# Designing a minibinder for a bacterial Smr domain protein

A phenylalanine sits in a surface loop of our target, a bacterial Smr domain-containing protein, with a leucine beside it. A 91-residue helical minibinder covers this pair, the neighboring helix and the loop beyond. All structures and binding outcomes here come from computation, not measurement.

Target sequence: MSNESYIYTIDTAHPPRHPELVEEALLETWMRVRNHSVLRVIKVIHGHGSSGIGGSTKETVLNWAYQHRGRFKNIIPGEQFSLFDATTQEMIAECGSIHDDDCGNANPGITLLWVH

Starting binder: MKTKEEKQKEERAEEFINKAVKKGKGDRKSLERGEIDLEDPEVLKILQDVLEFQILKKSKGKITPEFSLEQVKRAGKDMVKFLKKLAKKKQ

The pair is target L83 and F84. Each design is compared with the baseline, the best binder so far. Replacements are always in the binder.

## Design 1: E66S+R74A

Q: Should E66S+R74A be considered a gain-of-binding variant?

A: No, it is predicted to lose binding. Binder R74, on helix 4, hydrogen-bonds to target N105 and the backbone of D101 and C103, whereas alanine only touches G104. Loop position 66 also loses its backbone hydrogen bond to target S97. Either loss could matter.

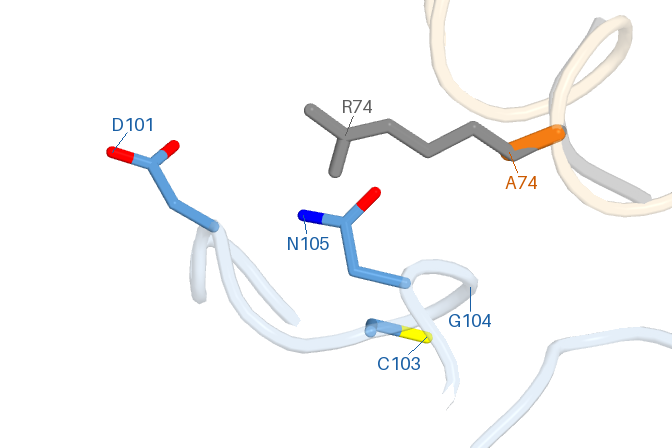
R74A near target D101, C103, G104 and N105, with the old side chain gray, the new one orange and target residues blue. Only one of the repeated predictions is pictured each time, with dashes for its possible hydrogen bonds; the text goes by what most predictions agree on, which may be fewer bonds.

## Design 2: A75D

Q: Good or bad for predicted binding: A75D?

A: Very bad. Binder A75, on helix 4, rests against target L83, and with aspartate the model cannot place the binder reliably. This greasy spot probably has little room for a larger, charged group.

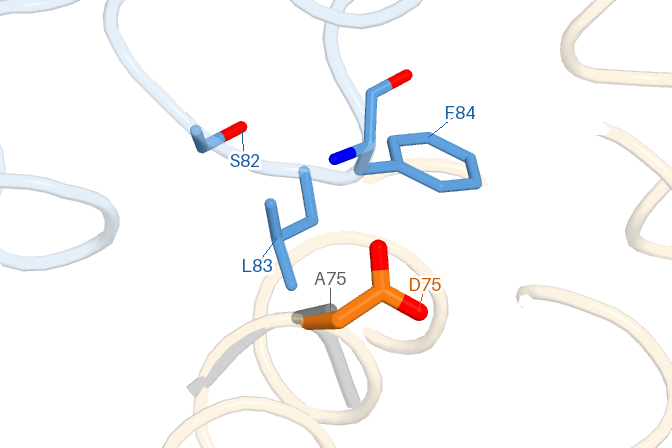
A75D beside target S82, L83 and F84.

## Design 3: Q8I+A75W

Q: Does Q8I+A75W weaken the modelled interaction?

A: Yes, severely. Binder Q8, on helix 1, originally lies against target A86, and A75 against L83, but now no dependable complex emerges. Crowding by tryptophan is plausible, though Q8I may contribute.

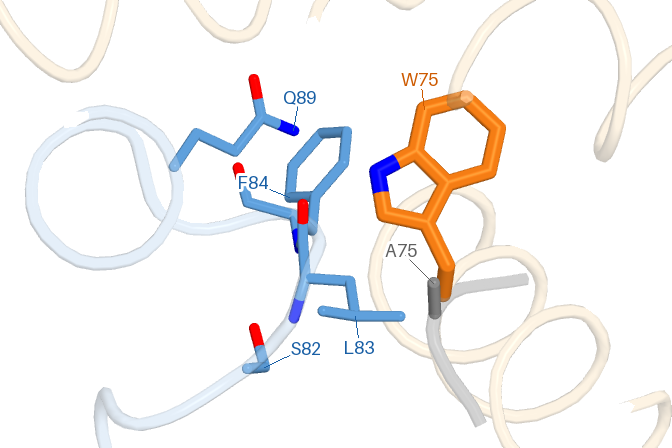
A75W with target S82, L83, F84 and Q89.

## Design 4: K9M+F67V

Q: Is K9M+F67V expected to gain binding?

A: No, it loses binding. Binder position 9, on helix 1, still touches target F84, and loop position 67 still touches L83, now joined by binder Q71. Valine may cover the leucine less fully, but the contacts do not settle the cause.

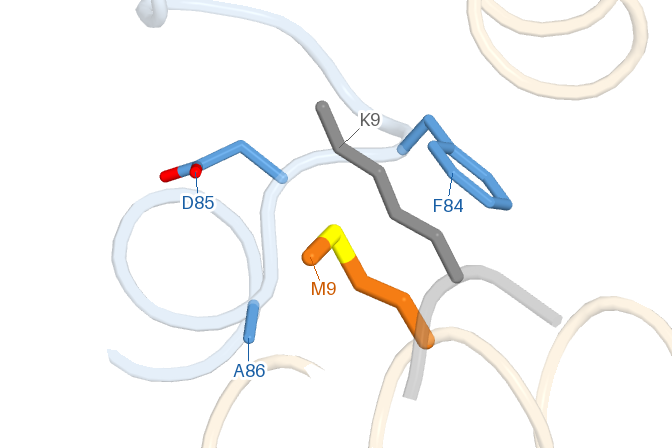
K9M near target F84, D85 and A86.

## Design 5: D27S+F53K

Q: Is D27S+F53K good or bad for computed binding?

A: Good, and it becomes the baseline. Neither loop position 27 nor position 53 on helix 3 holds a steady target contact, before or after. Elsewhere, binder E5 settles against target D85 and binder F67 against I92, while binder K58 leaves target E90. The benefit is presumably indirect.

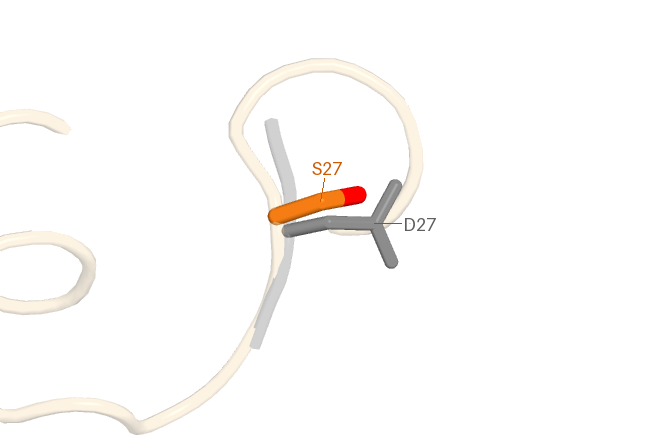
D27S, with no target residue close enough to draw.

## Design 6: I63V+F67R

Q: Is I63V+F67R predicted to weaken the interaction?

A: Yes, greatly. In the binder's loop, position 63 keeps target A93 but loses G96, and position 67 keeps L83 but loses I92. Thinner packing and a charge beside hydrophobic side chains could both be costly.

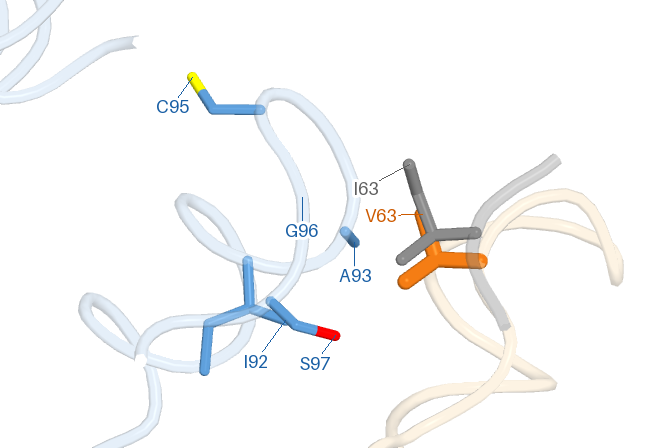
I63V with target I92, A93, C95, G96 and S97.

## Design 7: Q54A

Q: Should Q54A count as a gain-of-binding variant?

A: Yes, it gains predicted binding and is carried forward. Binder Q54, on helix 3, hydrogen-bonds to target Q89, which alanine only grazes. Binder R12 loosens its hold on target F84 and Q89, but binder K58 forms a salt bridge with target E90. The smaller residue may let the helix settle toward that charge pair.

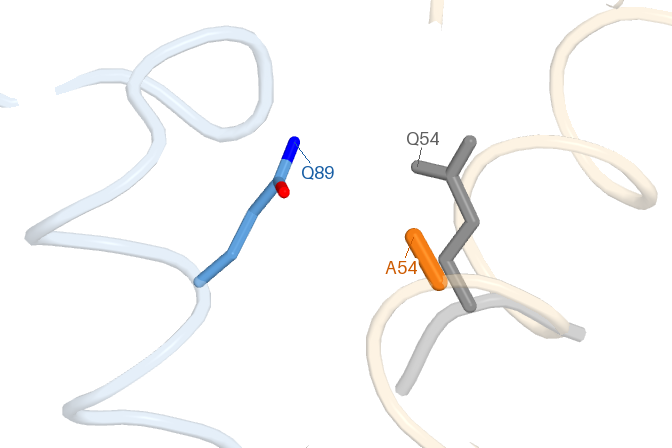
Q54A opposite target Q89.

## Design 8: R12Y+D78L

Q: Good or bad for modelled binding: R12Y+D78L?

A: Bad. On helix 1, tyrosine turns R12's glancing contact with target Q89 into packing and a hydrogen bond. On helix 4, leucine keeps target F84 but cannot reproduce D78's hydrogen bond to S82. Binder K58's salt bridge also disappears, so the polar losses may outweigh the gain.

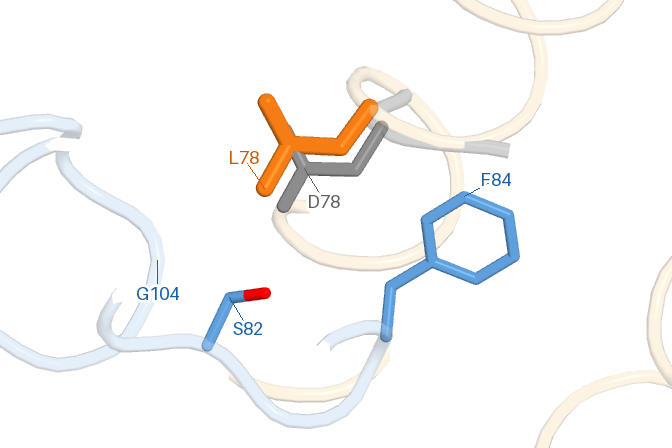
D78L near target S82, F84 and G104.

## Design 9: E5L+R74F

Q: Does E5L+R74F weaken the computed interaction?

A: Yes, sharply. Binder E5, on helix 1, hydrogen-bonds to the backbone of target A86 and T87, which leucine merely brushes. Phenylalanine at 74 keeps target G104 but loses the bonds to D101 and C103. Both polar sites seem poorly served by hydrophobic side chains.

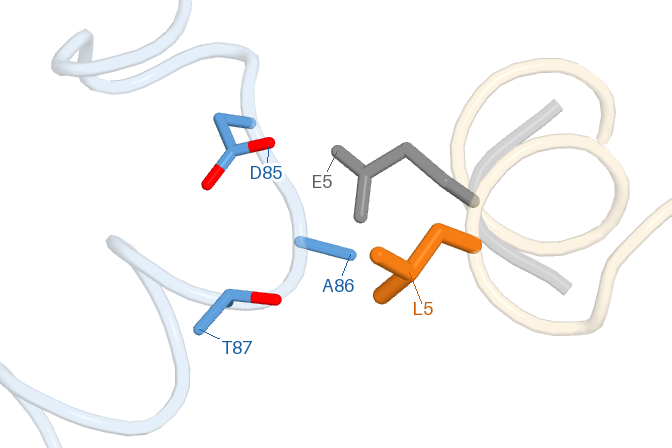
E5L beside target D85, A86 and T87.

## Design 10: Q48G+R74K

Q: Is Q48G+R74K a predicted gain-of-binding variant?

A: No, binding is about neutral. Binder position 48, on helix 3, has no lasting target contact either way. Lysine at 74 stays against target G104 and trades the backbone bonds to D101 and C103 for a hydrogen bond to N105, apparently a fair exchange.

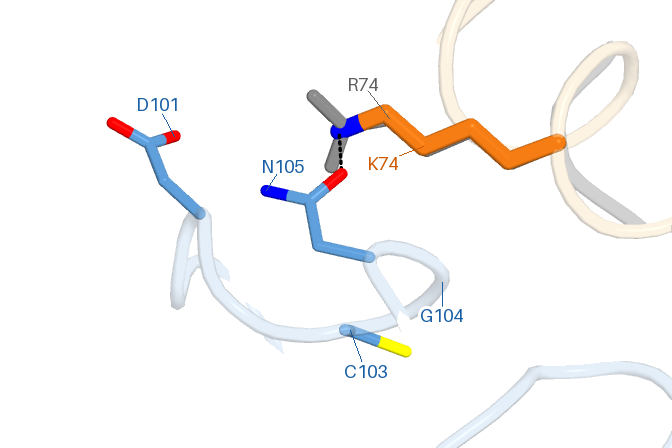
R74K with target D101, C103, G104 and N105.

## Design 11: E5Q+F67Y

Q: Is E5Q+F67Y expected to be good or bad for binding?

A: Bad. Glutamine removes the like-charge pairing with target D85 and hydrogen-bonds to D85, T87 and the A86 backbone. Tyrosine still meets target L83, but binder K58 loses its salt bridge. That loss, or a hydroxyl in hydrophobic surroundings, might be responsible.

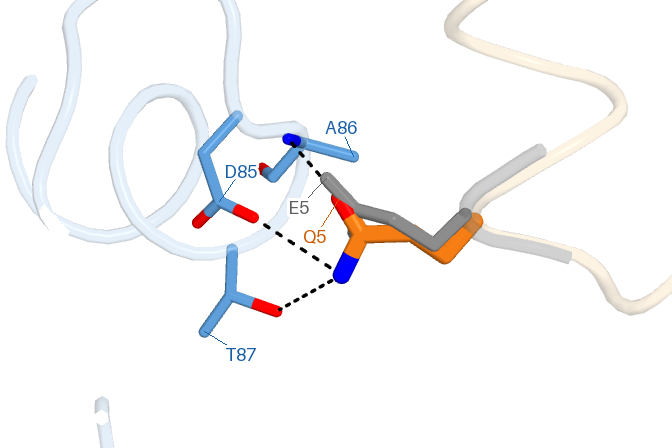
E5Q near target D85, A86 and T87.

## Design 12: E5V+F82K

Q: Does E5V+F82K weaken the predicted interaction?

A: Yes, drastically. The model finds no trustworthy binding arrangement. Valine cannot make binder E5's side-chain hydrogen bonds, and lysine removes the helix 4 ring that lies against target F84. Their separate effects are unknown.

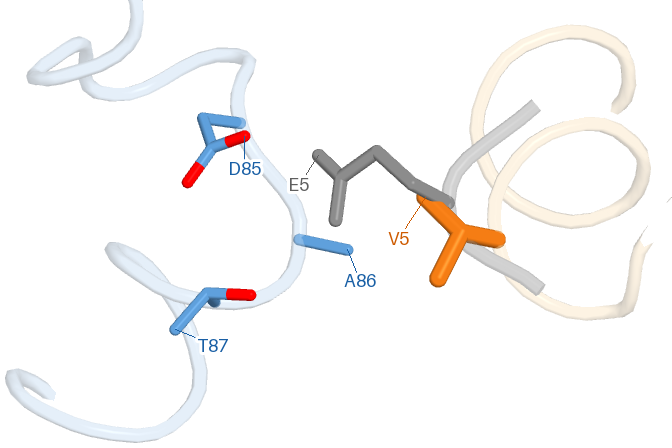
E5V alongside target D85, A86 and T87.

## Design 13: S59V

Q: Should S59V be considered a gain-of-binding variant?

A: No, the model has it losing binding. Serine and valine both touch target A93 from helix 3, but with valine, binder I63 loses its own contact there. The branched side chain probably crowds its neighbor out.

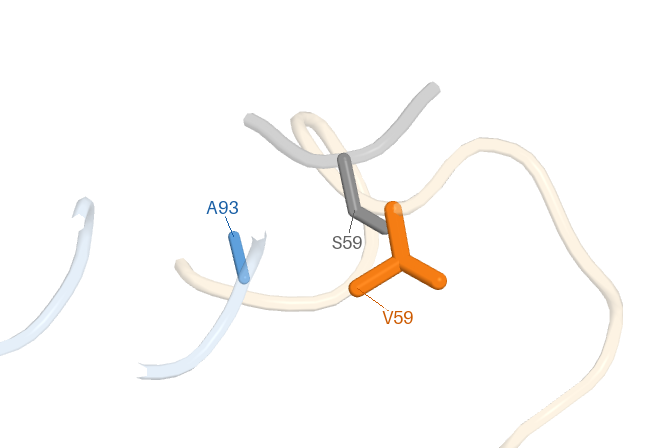
S59V facing target A93.

## Design 14: R74K

Q: Good or bad for predicted binding: R74K alone?

A: Neither. As in design 10, lysine gives up the target D101 and C103 backbone bonds, keeps G104 and bonds to N105. A long, positive hydrogen-bond donor seems sufficient, whichever partner it reaches. The baseline keeps arginine.

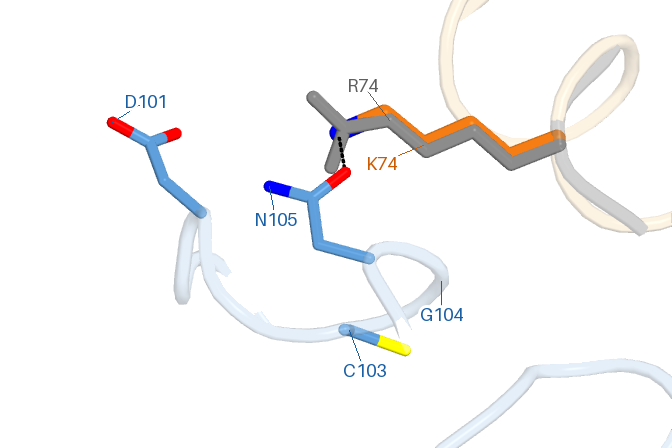
R74K beside target D101, C103, G104 and N105.

## Design 15: A75T

Q: Is A75T expected to weaken the interaction?

A: Yes, by a wide margin. Threonine touches target F84 as well as alanine's partner L83, yet more contact does not help. Together with the aspartate and tryptophan designs, this suggests a tight hydrophobic space that suits only a very small side chain.

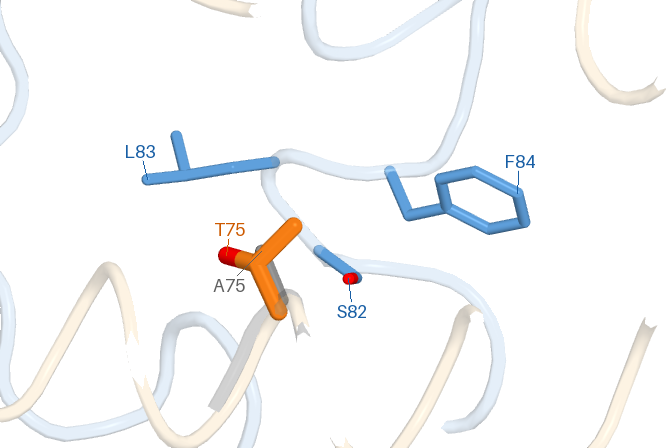
A75T against target S82, L83 and F84.

## Design 16: E39D+F67M

Q: Does E39D+F67M count as a gain-of-binding variant?

A: Yes, it is predicted to gain binding and becomes the baseline. Binder loop position 39 makes no steady target contact with either residue, and methionine meets target L83 as phenylalanine did. A flexible hydrophobic chain may fit better, but the contacts do not explain the gain, and E39D may share the credit.

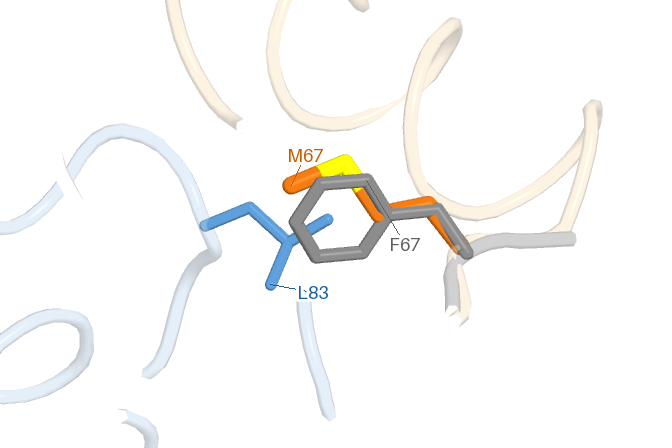
F67M next to target L83.

## Design 17: E5K+N18D

Q: Good or bad for computed binding: E5K+N18D?

A: Neither, so the baseline stays. Lysine forms a salt bridge with target D85 and hydrogen-bonds to Q80 and T87, but gives up E5's packing and backbone bonds. These may cancel out. Binder position 18, also on helix 1, has no steady target contact in either form.

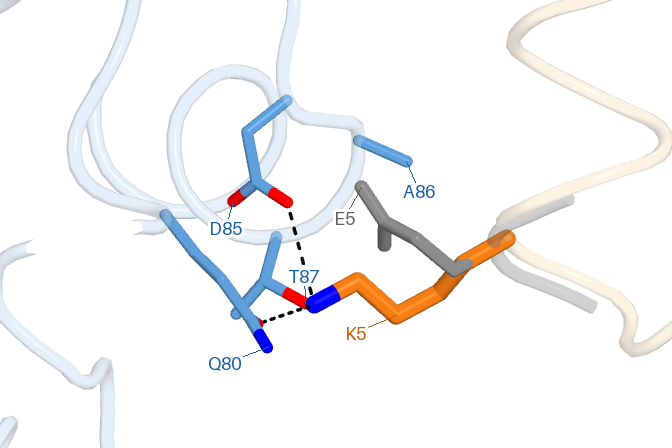
E5K with target Q80, D85, A86 and T87.

## What this target wants

The best binder is design 16, which carries D27S+E39D+F53K+Q54A+F67M and is predicted to bind far better than the starting sequence.

Final binder: MKTKEEKQKEERAEEFINKAVKKGKGSRKSLERGEIDLDDPEVLKILQDVLEKAILKKSKGKITPEMSLEQVKRAGKDMVKFLKKLAKKKQ

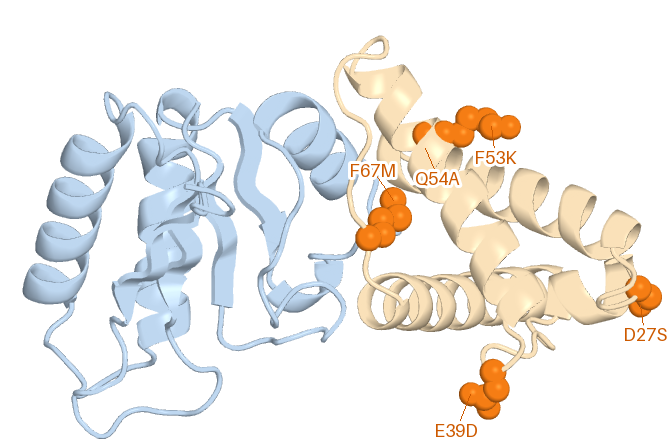
The final complex, with the target pale blue, the binder pale orange and side chains that differ from the start as orange spheres.

The predictions favor close, largely hydrophobic packing around target L83 and F84. Binder L51, M67 and Q71 meet the leucine, while K9, M79 and F82 meet the phenylalanine. Between them, position 75 should stay alanine, since even threonine is very costly. Methionine suits position 67, whereas valine, arginine and tyrosine appear only in losing pairs.

Along the target's helix, the predictions favor binder I55 and I63 against A93, small residues at binder positions 54 and 59, and binder K58 paired with target E90.

At the edges, they favor polar side chains: arginine or lysine at binder 74 for the target's D101–N105 loop, binder D78 for target S82, and glutamate or lysine at binder 5 near target D85–T87. Much of this evidence comes from paired replacements. The main things to avoid are added bulk at 59 and 75, new charge against L83 and F84, and hydrophobic replacements for the edge hydrogen bonds.